User: What is the target, and where does the binder sit on it?

The target sequence is MNTFVKDLDFERYSGKWYVVAQNKYHFMKAVKCQRVTYTPKGIGMAYSYNISKEDENDYPEMNGTIKTEGRNRGEFVIRLNHLPWSRIHYRVMHTDYKSVAVEYTCIDGAISPLATISILLRHKIQWQRLDHGIAPYNLTSLLTPELRKFVKLIKHTECTNEEE

The starting binder is NIKKTLEELLEEVKKKIEEAKDDEEKRKLLERLYNYIDRVIETYKAGKLSNNEAEILIYKFESAIENITQ

Here is the predicted structure of the unmutated complex.
């Protein structure tokens, strides 16, 4: 997990991404239609994360900012608006800006099991199998067989309240 | 209900810290998790964290406890 984009272009990376796969813990059954919108803002990006909950009309949103707070290029910190004391380490492991991205996040001071690997697409696509979904994007070497054991698909059917 | 769940998680971590007295690395990781959850509880009780945000964090905490201790 040491490879990541050093010179992320915020303008090209901005806009909407759909989270189609993510390492799953046993609680993930209730979360679907994960999407994130990045907007360039100063030396970083504004962060807006949205989900839909199955069988509910509740559409949770979490907002924050992404900025460098260190000296290393490509290493950023997410700060959530309502948890300003919390720092979440953030890196883009891979992207072509126009179709796919792989992201790493980890809560500061936390352990590696709290780390999250997310696969994002520009277009909302419901994958049926992880190995078939990642092959066209040349992610097979980045997502080793051992890592794939923990990465599960995110449901993107019947996603209400989505906007452009 | 969310407050009760967060407090139960905090107590579970406290018990796991005591059980990990002979494993310094595990104990340190659990202590960091304890402090983070404790501060989330304070933020929630102050009315500064939505129920939906807290729910997301609860899911993350449950997984962290399981991964550290198993």
């Amino acid at each position: 997990m040491n490879t990541f984009v050093k010179d992320l272009d915020f303008e090209r990376y901005s806009g909407k991404w759909y989270v189609v796969a993510q390492n799953k813990y046993h609680f993930m059954k209730a979360v679907k239609c994960q999407r994130v919108t990045y907007t360039p803002k100063g030396i970083g990006m504004a962060y807006s994360y949205n989900i839909s909950k199955e069988d509910e009309n509740d559409y949770p949103e979490m907002n924050g900012t992404i900025k460098t707070e260190g000296r290393n290029r490509g290493e950023f910190v997410i700060r959530l608006n309502h948890l300003p004391w919390s720092r979440i380490h953030y890196r883009v492991m891979h992207t072509d800006y126009k179709s796919v991205a792989v992201e790493y996040t980890c809560i500061d001071g936390a352990i590696s099991p709290l780390a999250t690997i997310s696969i994002l697409l520009r277009h909302k696509i419901q994958w049926q199998r992880l190995d078939h979904g990642i092959a066209p994007y040349n992610l097979t070497s980045l997502l080793t067989p051992e890592l794939r054991k923990f990465v599960k698909l995110i449901k993107h059917t019947e996603c209400t309240n989505e906007e452009e | 209900n969310i407050k009760k769940t967060l407090e139960e998680l905090l107590e579970e971590v406290k018990k796991k810290i005591e059980e990990a007295k002979d494993d310094e690395e595990k104990r340190k990781l659990l202590e960091r998790l304890y402090n983070y959850i404790d501060r989330v509880i304070e933020t929630y009780k102050a009315g500064k964290l939505s129920n939906n945000e807290a729910e997301i964090l609860i899911y993350k905490f449950e997984s962290a406890i399981e991964n550290i201790t198993q």

Reply: The target is a lipocalin/cytosolic fatty-acid binding domain-containing protein from the spider Trichonephila clavata. Its site combines strand residues such as Tyr49, Met62 and Ile107 with loops around Tyr25, Trp85 and Pro113. The 70-residue minibinder meets it with helices 2 and 3 and the loop between them. Nothing here is measured: all structures and outcomes are computed predictions.

User: The first trial is p.Lys60Arg, in helix 3, where the lysine grazes the target's Phe27 and Leu114. How does it compare with the incumbent, our best design so far?

Reply: It probably matches it, so the starting design stays. Arginine only brushes the target's Thr116, and one long, positive side chain seems as good as another here.

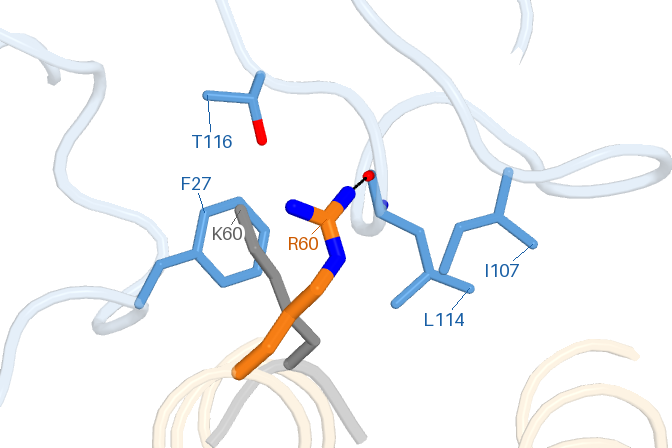
The change p.Lys60Arg near target Phe27, Leu114 and Thr116, with the old side chain gray, the new one orange and target residues blue. These views use one predicted model apiece and draw its polar contacts as dashes; some don't hold up in repeat predictions, and the text doesn't count them.

User: The binder's loop residue Ser50 has no steady target contact. Does p.Ser50Pro leave binding intact?

Reply: Yes, and the predicted improvement is large, making this the incumbent. Pro50 packs on the target's His82, and the binder's Asn52 gains a hydrogen bond to the backbone of target Glu61. Proline may also stiffen the loop in a shape that suits the site.

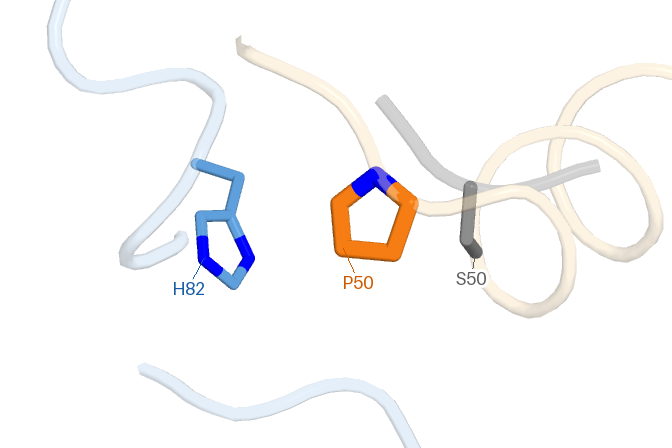
The change p.Ser50Pro beside target His82.

User: In helix 2, Thr43 packs on target Leu83 and hydrogen-bonds to Trp85; in helix 3, Asn67 rests on target Pro113. What is expected of p.Thr43Ile + p.Asn67Ala?

Reply: Probably much diminished binding, with no reliable placement on the target. Isoleucine lacks threonine's hydrogen-bonding hydroxyl and alanine offers less surface, so either could be responsible.

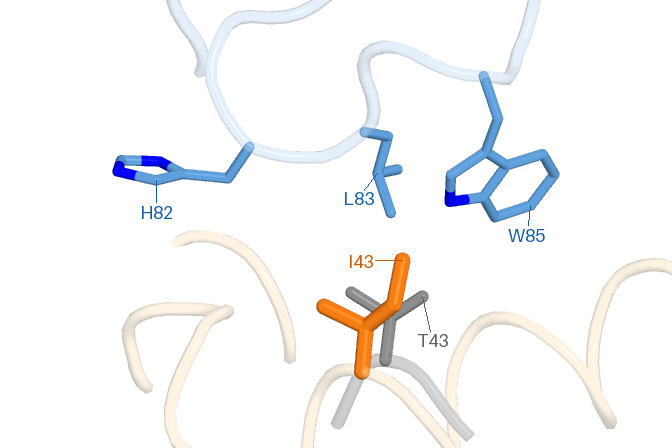
The change p.Thr43Ile with target His82, Leu83 and Trp85.

User: In helix 3, Glu66 touches target His26, and Ile68 touches target Pro113 and Leu114. Is p.Glu66Val + p.Ile68Met enhancing, neutral or detrimental?

Reply: Detrimental, by prediction. Met68 keeps the same partners, Val66 moves to target Tyr25, and binder Tyr59 gains contacts with target Gln22, Lys24 and Met28. These contacts do not explain the decline.

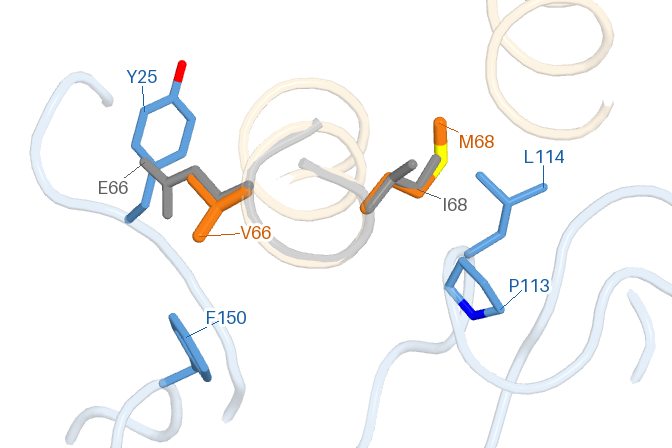
The changes p.Glu66Val + p.Ile68Met near target Tyr25, Pro113 and Leu114, with the old binder overlaid on the new pose.

User: In helix 2, Leu29 lies on target Ile111 and Pro113. Its helix-mate Tyr36 packs on target Trp85, Ser86 and Ile107, hydrogen-bonding to Ser86. Evaluate p.Leu29Phe + p.Tyr36Met.

Reply: It probably underperforms the incumbent by far. Phe29 shifts to target Leu114, while Met36 keeps Trp85 and Ile107 but loses Ser86. The missing ring and hydroxyl are a plausible cause, though the bulkier Phe29 may contribute.

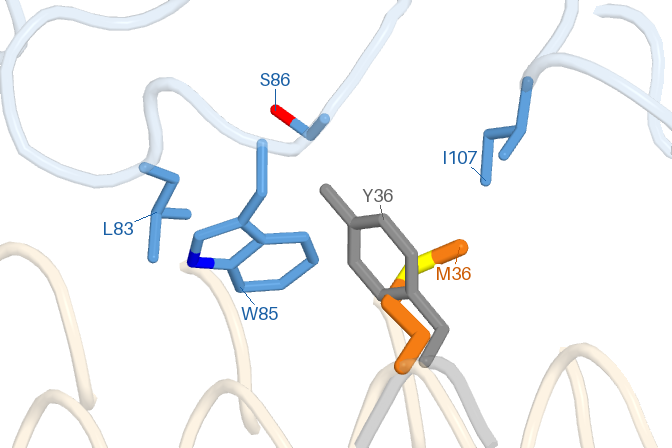
The change p.Tyr36Met among target Trp85, Ser86 and Ile107.

User: Does p.Tyr36Ala + p.Pro50Gln + p.Glu66His preserve binding? It replaces that same tyrosine, the proline on target His82 and the glutamate on target His26.

Reply: No, it is predicted to impair binding severely, and no dependable complex emerges. Alanine cannot fill the tyrosine's space, and glutamine gives up the helpful proline, but the three effects cannot be separated.

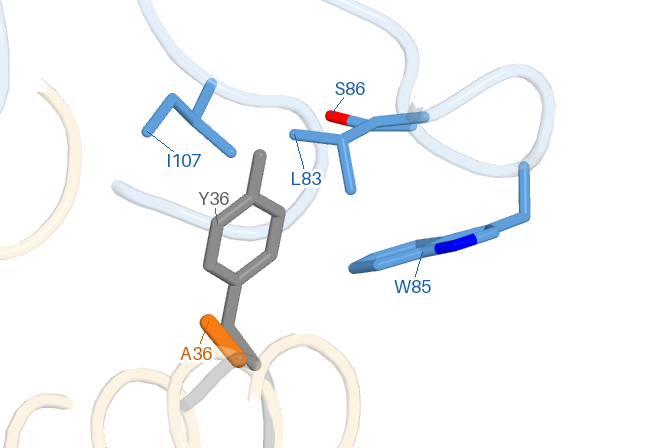
The change p.Tyr36Ala near target Trp85, Ser86 and Ile107, with the variant overlaid on the earlier pose.

User: What is the expected outcome of p.Tyr36Ala + p.Val40Ile + p.Glu62Leu? Like Tyr36, Val40 in helix 2 leans on target Trp85, while Glu62 in helix 3 has no stable partner.

Reply: Probably far weaker binding, with the binder's position unresolved. Two of the changes alter the surface that meets Trp85, which suggests a disturbed fit around that ring.

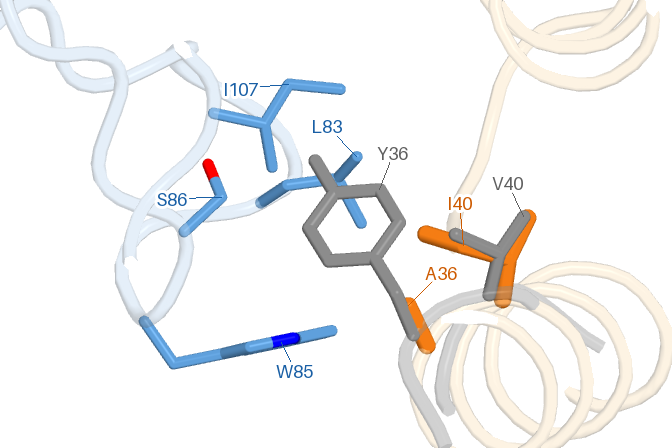
The changes p.Tyr36Ala + p.Val40Ile near target Leu83, Trp85 and Ser86.

User: Classify p.Pro50His + p.Glu53Asn. Pro50 touches target His82, and Glu53 in helix 3 packs on target Met62 and His82, hydrogen-bonding to the latter.

Reply: Strongly detrimental in the prediction, which settles on no trustworthy arrangement. Both contacts with His82 are altered at once: the loop probably loosens, and the shorter, uncharged asparagine may miss the hydrogen bond.

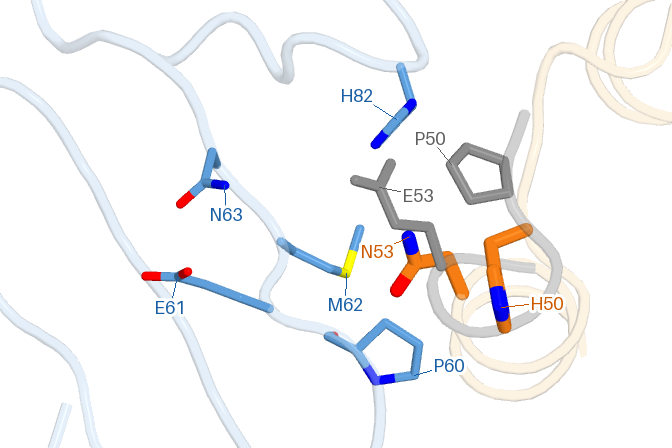
The changes p.Pro50His + p.Glu53Asn near target Met62 and His82.

User: Arg32 in helix 2 packs on target Gly109 and hydrogen-bonds to its backbone; Tyr59 in helix 3 touches target Val31. How does p.Arg32Ala + p.Tyr59Leu compare?

Reply: It probably outperforms the incumbent, and replaces it. Ala32 scarcely reaches Gly109, so the arginine's bond appears dispensable. Leu59 packs on target Phe27 as well as Val31. A compact nonpolar side chain may suit that patch, though neither change is tested alone.

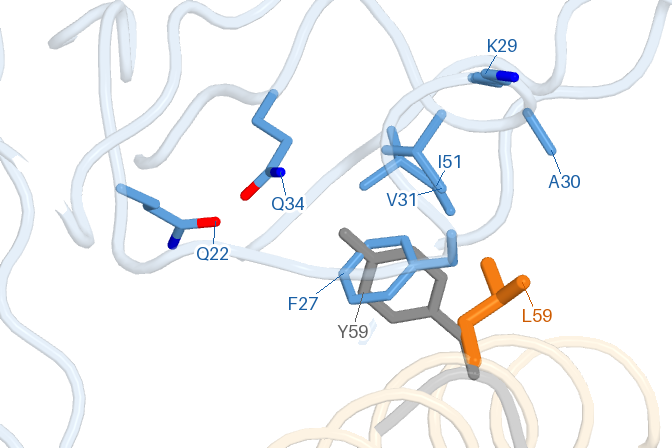
The change p.Tyr59Leu near target Phe27, Val31 and Ile51.

User: Does binding survive p.Leu29Val + p.Tyr36Thr + p.Ile56Asp? Leu29 and Tyr36 hold their earlier contacts, and Ile56 in helix 3 nestles among target Tyr49, Ile51, Pro60, Glu61 and Met62.

Reply: No, the model predicts a severe loss and cannot place the binder with any assurance. Aspartate brings a charge into largely nonpolar surroundings, which is probably costly, but Tyr36 is lost too.

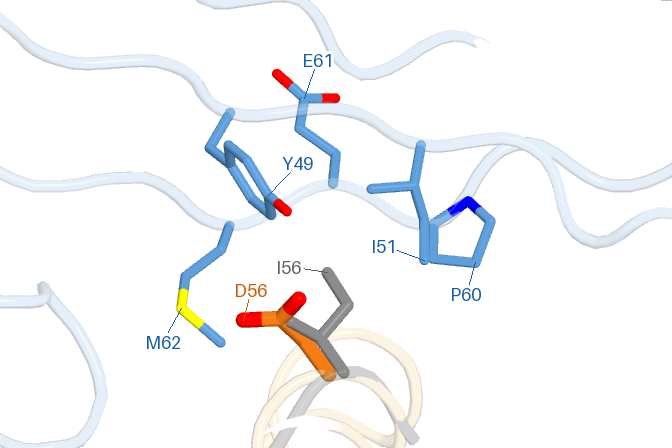
The change p.Ile56Asp among target Tyr49, Ile51 and Met62, with the variant overlaid on the earlier pose.

User: Leu6 in helix 1 and Lys28 in helix 2 make no lasting target contact, and Asn67 skims target Lys24 and Tyr25. What should we expect from p.Leu6Phe + p.Lys28Glu + p.Asn67Ala?

Reply: Probably greatly diminished binding, with no well-defined complex. Such faint contacts explain little. Ala67 appears in an earlier steep decline, but the other changes might instead disturb the binder's fold or charge balance.

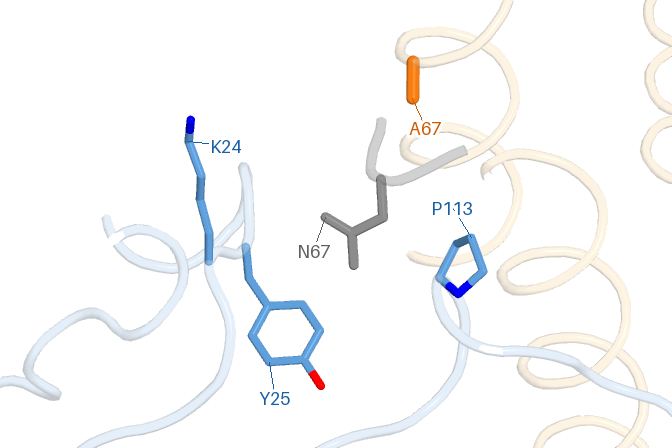
The change p.Asn67Ala near target Lys24, Tyr25 and Pro113, with the variant overlaid on the earlier pose.

User: How would you classify p.Leu29Ala alone, trimming the leucine that lies on target Ile111 and Pro113?

Reply: Neutral, as modelled, so the incumbent stays. Ala29 keeps Ile111, while binder Glu25 also reaches Ile111 and binder Gln70 meets target Tyr25. The leucine's bulk seems unnecessary.

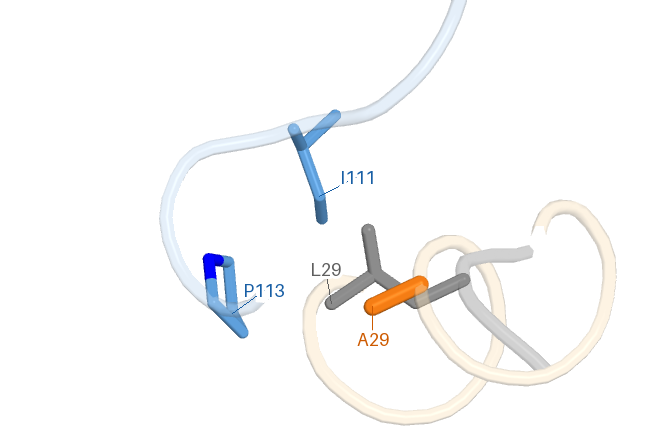
The change p.Leu29Ala beside target Ile111 and Pro113.

User: Arg39 in helix 2 packs on target Trp85, and Glu66 now has no regular partner. Evaluate p.Arg39Trp + p.Glu66Leu.

Reply: It probably falls far below the incumbent, and no credible docking appears. A rigid indole may crowd Trp85 where flexible arginine lies against it, although losing the charge at binder position 66 could also matter.

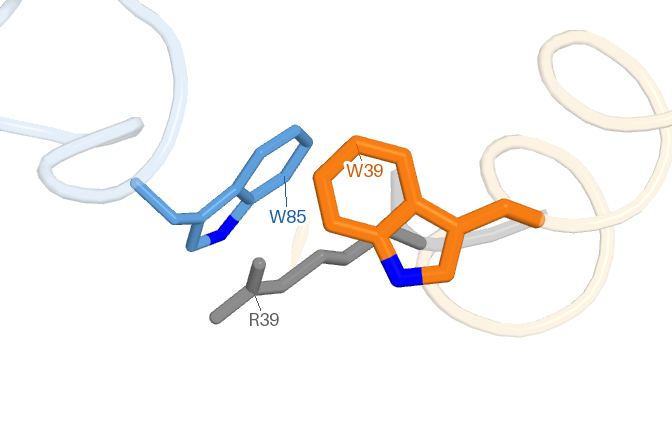
The change p.Arg39Trp beside target Trp85.

User: Does p.Leu29Ala + p.Lys60His + p.Asn67Ile leave binding intact? Leu29 lies on target Ile111 and Pro113, Lys60 grazes target Tyr49, and Asn67 grazes target Lys24 and Tyr25.

Reply: Yes, predicted binding improves, and all three changes enter the incumbent. Ala29 touches Pro113, His60 packs on and hydrogen-bonds to Lys24 and Tyr49, and Ile67 packs on Lys24. Since Ala29 alone is neutral, the gain probably involves closer packing in helix 3.

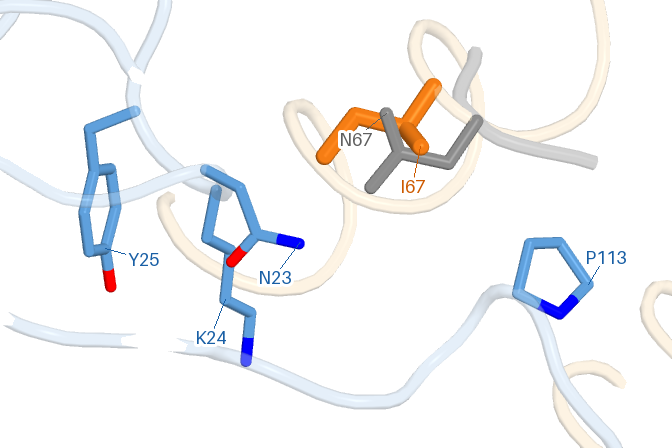
The change p.Asn67Ile near target Lys24, Tyr25 and Pro113.

User: Glu25 in helix 2 brushes target Ser112. In helix 3, Leu59 now packs on target Val31 and Lys53, and Ser63 skims target Lys24, Tyr25 and Phe27. What is the outlook for p.Glu25Asn + p.Leu59Ile + p.Ser63Glu?

Reply: Probably diminished binding. Asn25 grazes target Ile111, Ile59 keeps its partners, and Glu63 even forms a salt bridge with Lys24. However, binder Ile56 loses target Glu61, and binder Glu55 trades one like-charged target neighbor, Asp58, for another, Glu56. The helix may sit less well.

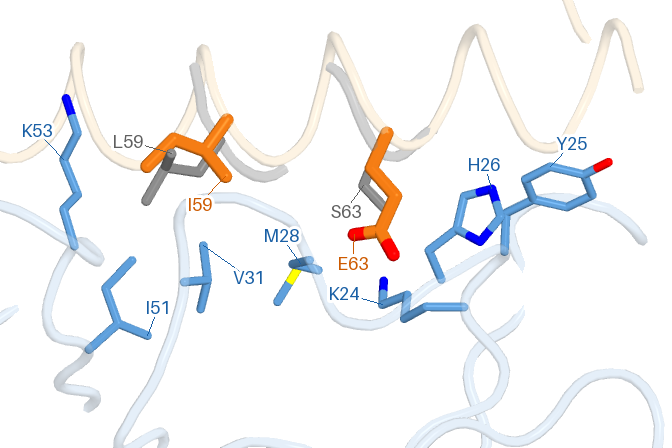
The changes p.Leu59Ile + p.Ser63Glu near target Lys24, Val31 and Lys53.

User: Classify p.Tyr36Ser + p.Asn52His + p.Glu62Ser. Tyr36 holds target Trp85, Ser86 and Ile107; in helix 3, Asn52 bonds to the backbone of target Glu61, and Glu62 brushes target Phe27.

Reply: Predicted to be detrimental. His52 keeps the backbone bond and adds target Pro60, while Ser62 has no steady contact. Ser36 hardly reaches Trp85 or Ile107 and loses Ser86, suggesting that a hydroxyl needs the tyrosine's reach to be useful here.

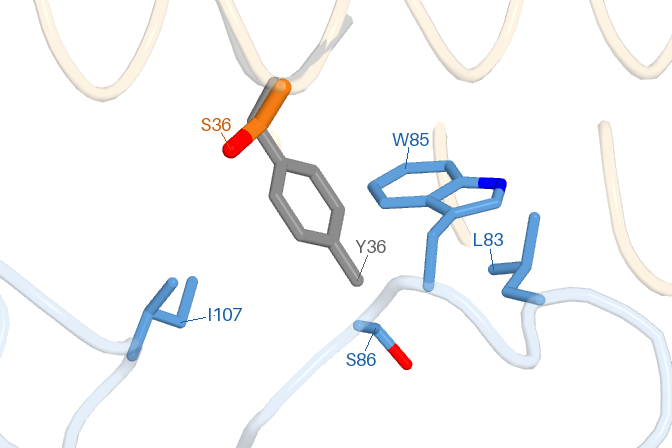
The change p.Tyr36Ser near target Trp85, Ser86 and Ile107.

User: How does p.Leu59Arg + p.Ile67Leu fare against the incumbent? Leu59 sits on target Val31 and Lys53, and Ile67 on target Lys24.

Reply: It probably underperforms. Leu67 spreads onto target Tyr25 and Lys29, but Arg59 only grazes its surroundings, and binder Ile68 loses target Leu114. A positive charge between nonpolar Val31 and positive Lys53 is plausibly a poor fit.

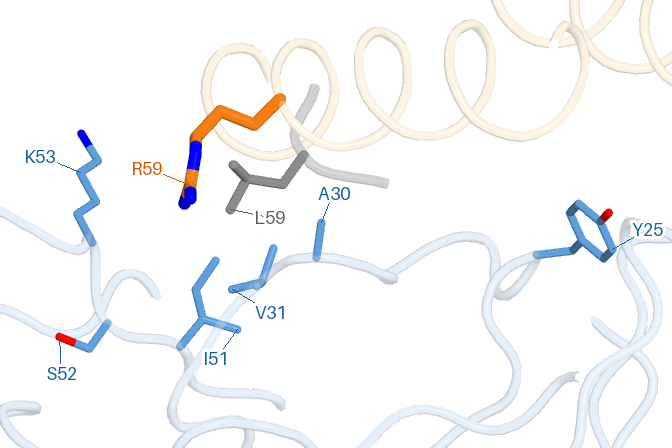
The change p.Leu59Arg near target Val31, Ile51 and Lys53.

User: His60 packs on and hydrogen-bonds to target Lys24 and Tyr49. Does p.His60Met preserve binding?

Reply: Yes, predicted binding is essentially untouched, and the incumbent stays. Met60 moves to target Phe27, and binder Glu55 forms a salt bridge with target Lys53, while binder Leu59 and Ile67 lose packing. The histidine's bonds seem replaceable, perhaps because the new contacts compensate.

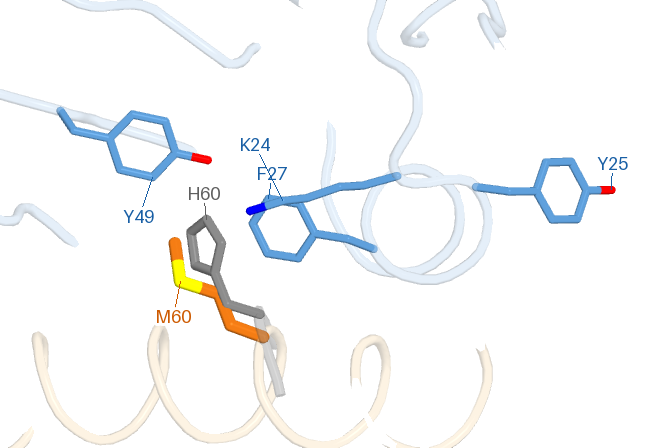
The change p.His60Met among target Lys24, Phe27 and Tyr49.

User: Asn52 bonds to the backbone of target Glu61, and Ile56 fills the patch around target Tyr49, Ile51 and Met62. What is expected of p.Asn52Asp + p.Ile56Val?

Reply: Probably weaker binding. Asp52 touches target Pro60 but loses the backbone bond, and Val56 retains only Ile51 and Met62. Aspartate lacks asparagine's hydrogen-bond donor and valine is a carbon shorter, so both may contribute.

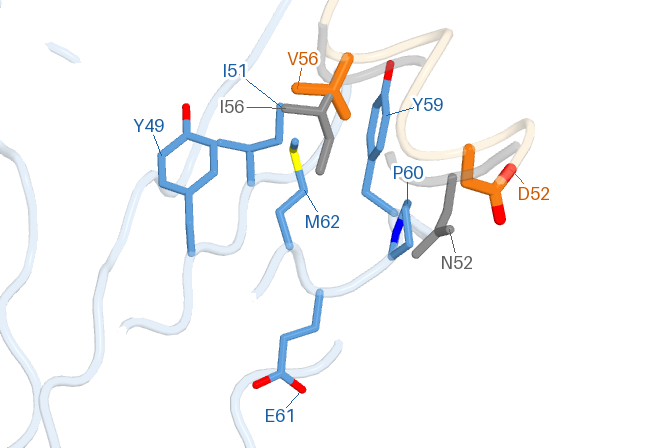
The changes p.Asn52Asp + p.Ile56Val near target Tyr49, Ile51, Glu61 and Met62.

User: Which design comes out best, and what does this target want?

Reply: The best carries p.Leu29Ala + p.Arg32Ala + p.Ser50Pro + p.Tyr59Leu + p.Lys60His + p.Asn67Ile. It is predicted to bind far better than the start, with a well-defined interface.

Its sequence is NIKKTLEELLEEVKKKIEEAKDDEEKRKALEALYNYIDRVIETYKAGKLPNNEAEILILHFESAIEIITQ

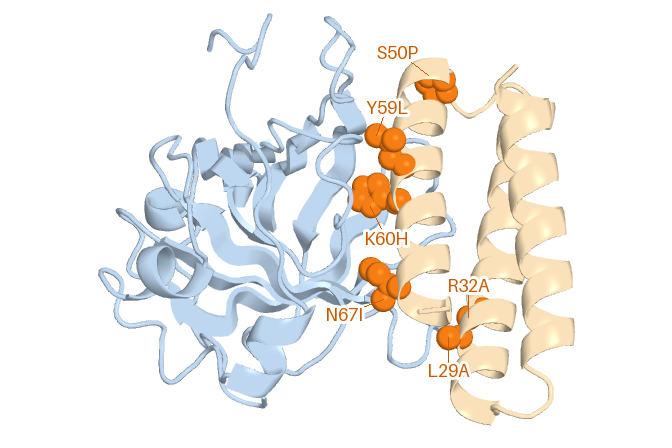
The whole final complex, with the target pale blue, the binder pale orange and side chains that differ from the start as orange spheres.

The predictions favor surrounding the target's Trp85 with binder Tyr36, Arg39, Val40 and Thr43, with hydrogen-bonding hydroxyls at 36 and 43. Every variant lacking Tyr36 declines, although each carries other changes too. At the target's His82, they favor binder Pro50, the only gain traced to a single change, alongside the hydrogen-bonding Glu53.

Along helix 3, they favor a hydrogen-bond donor at 52 for the target's Glu61 backbone, a full-sized nonpolar Ile56 against target Tyr49, Ile51 and Met62, leucine at 59 near target Val31, and isoleucine at 67 near target Lys24. Binder positions 29 and 32 can be small, and 60 tolerates several side chains.

On the evidence of combined changes, the things to avoid are charge at binder positions 56 or 59, a bulky ring at 39, alanine at 67, and giving up Tyr36 or Pro50.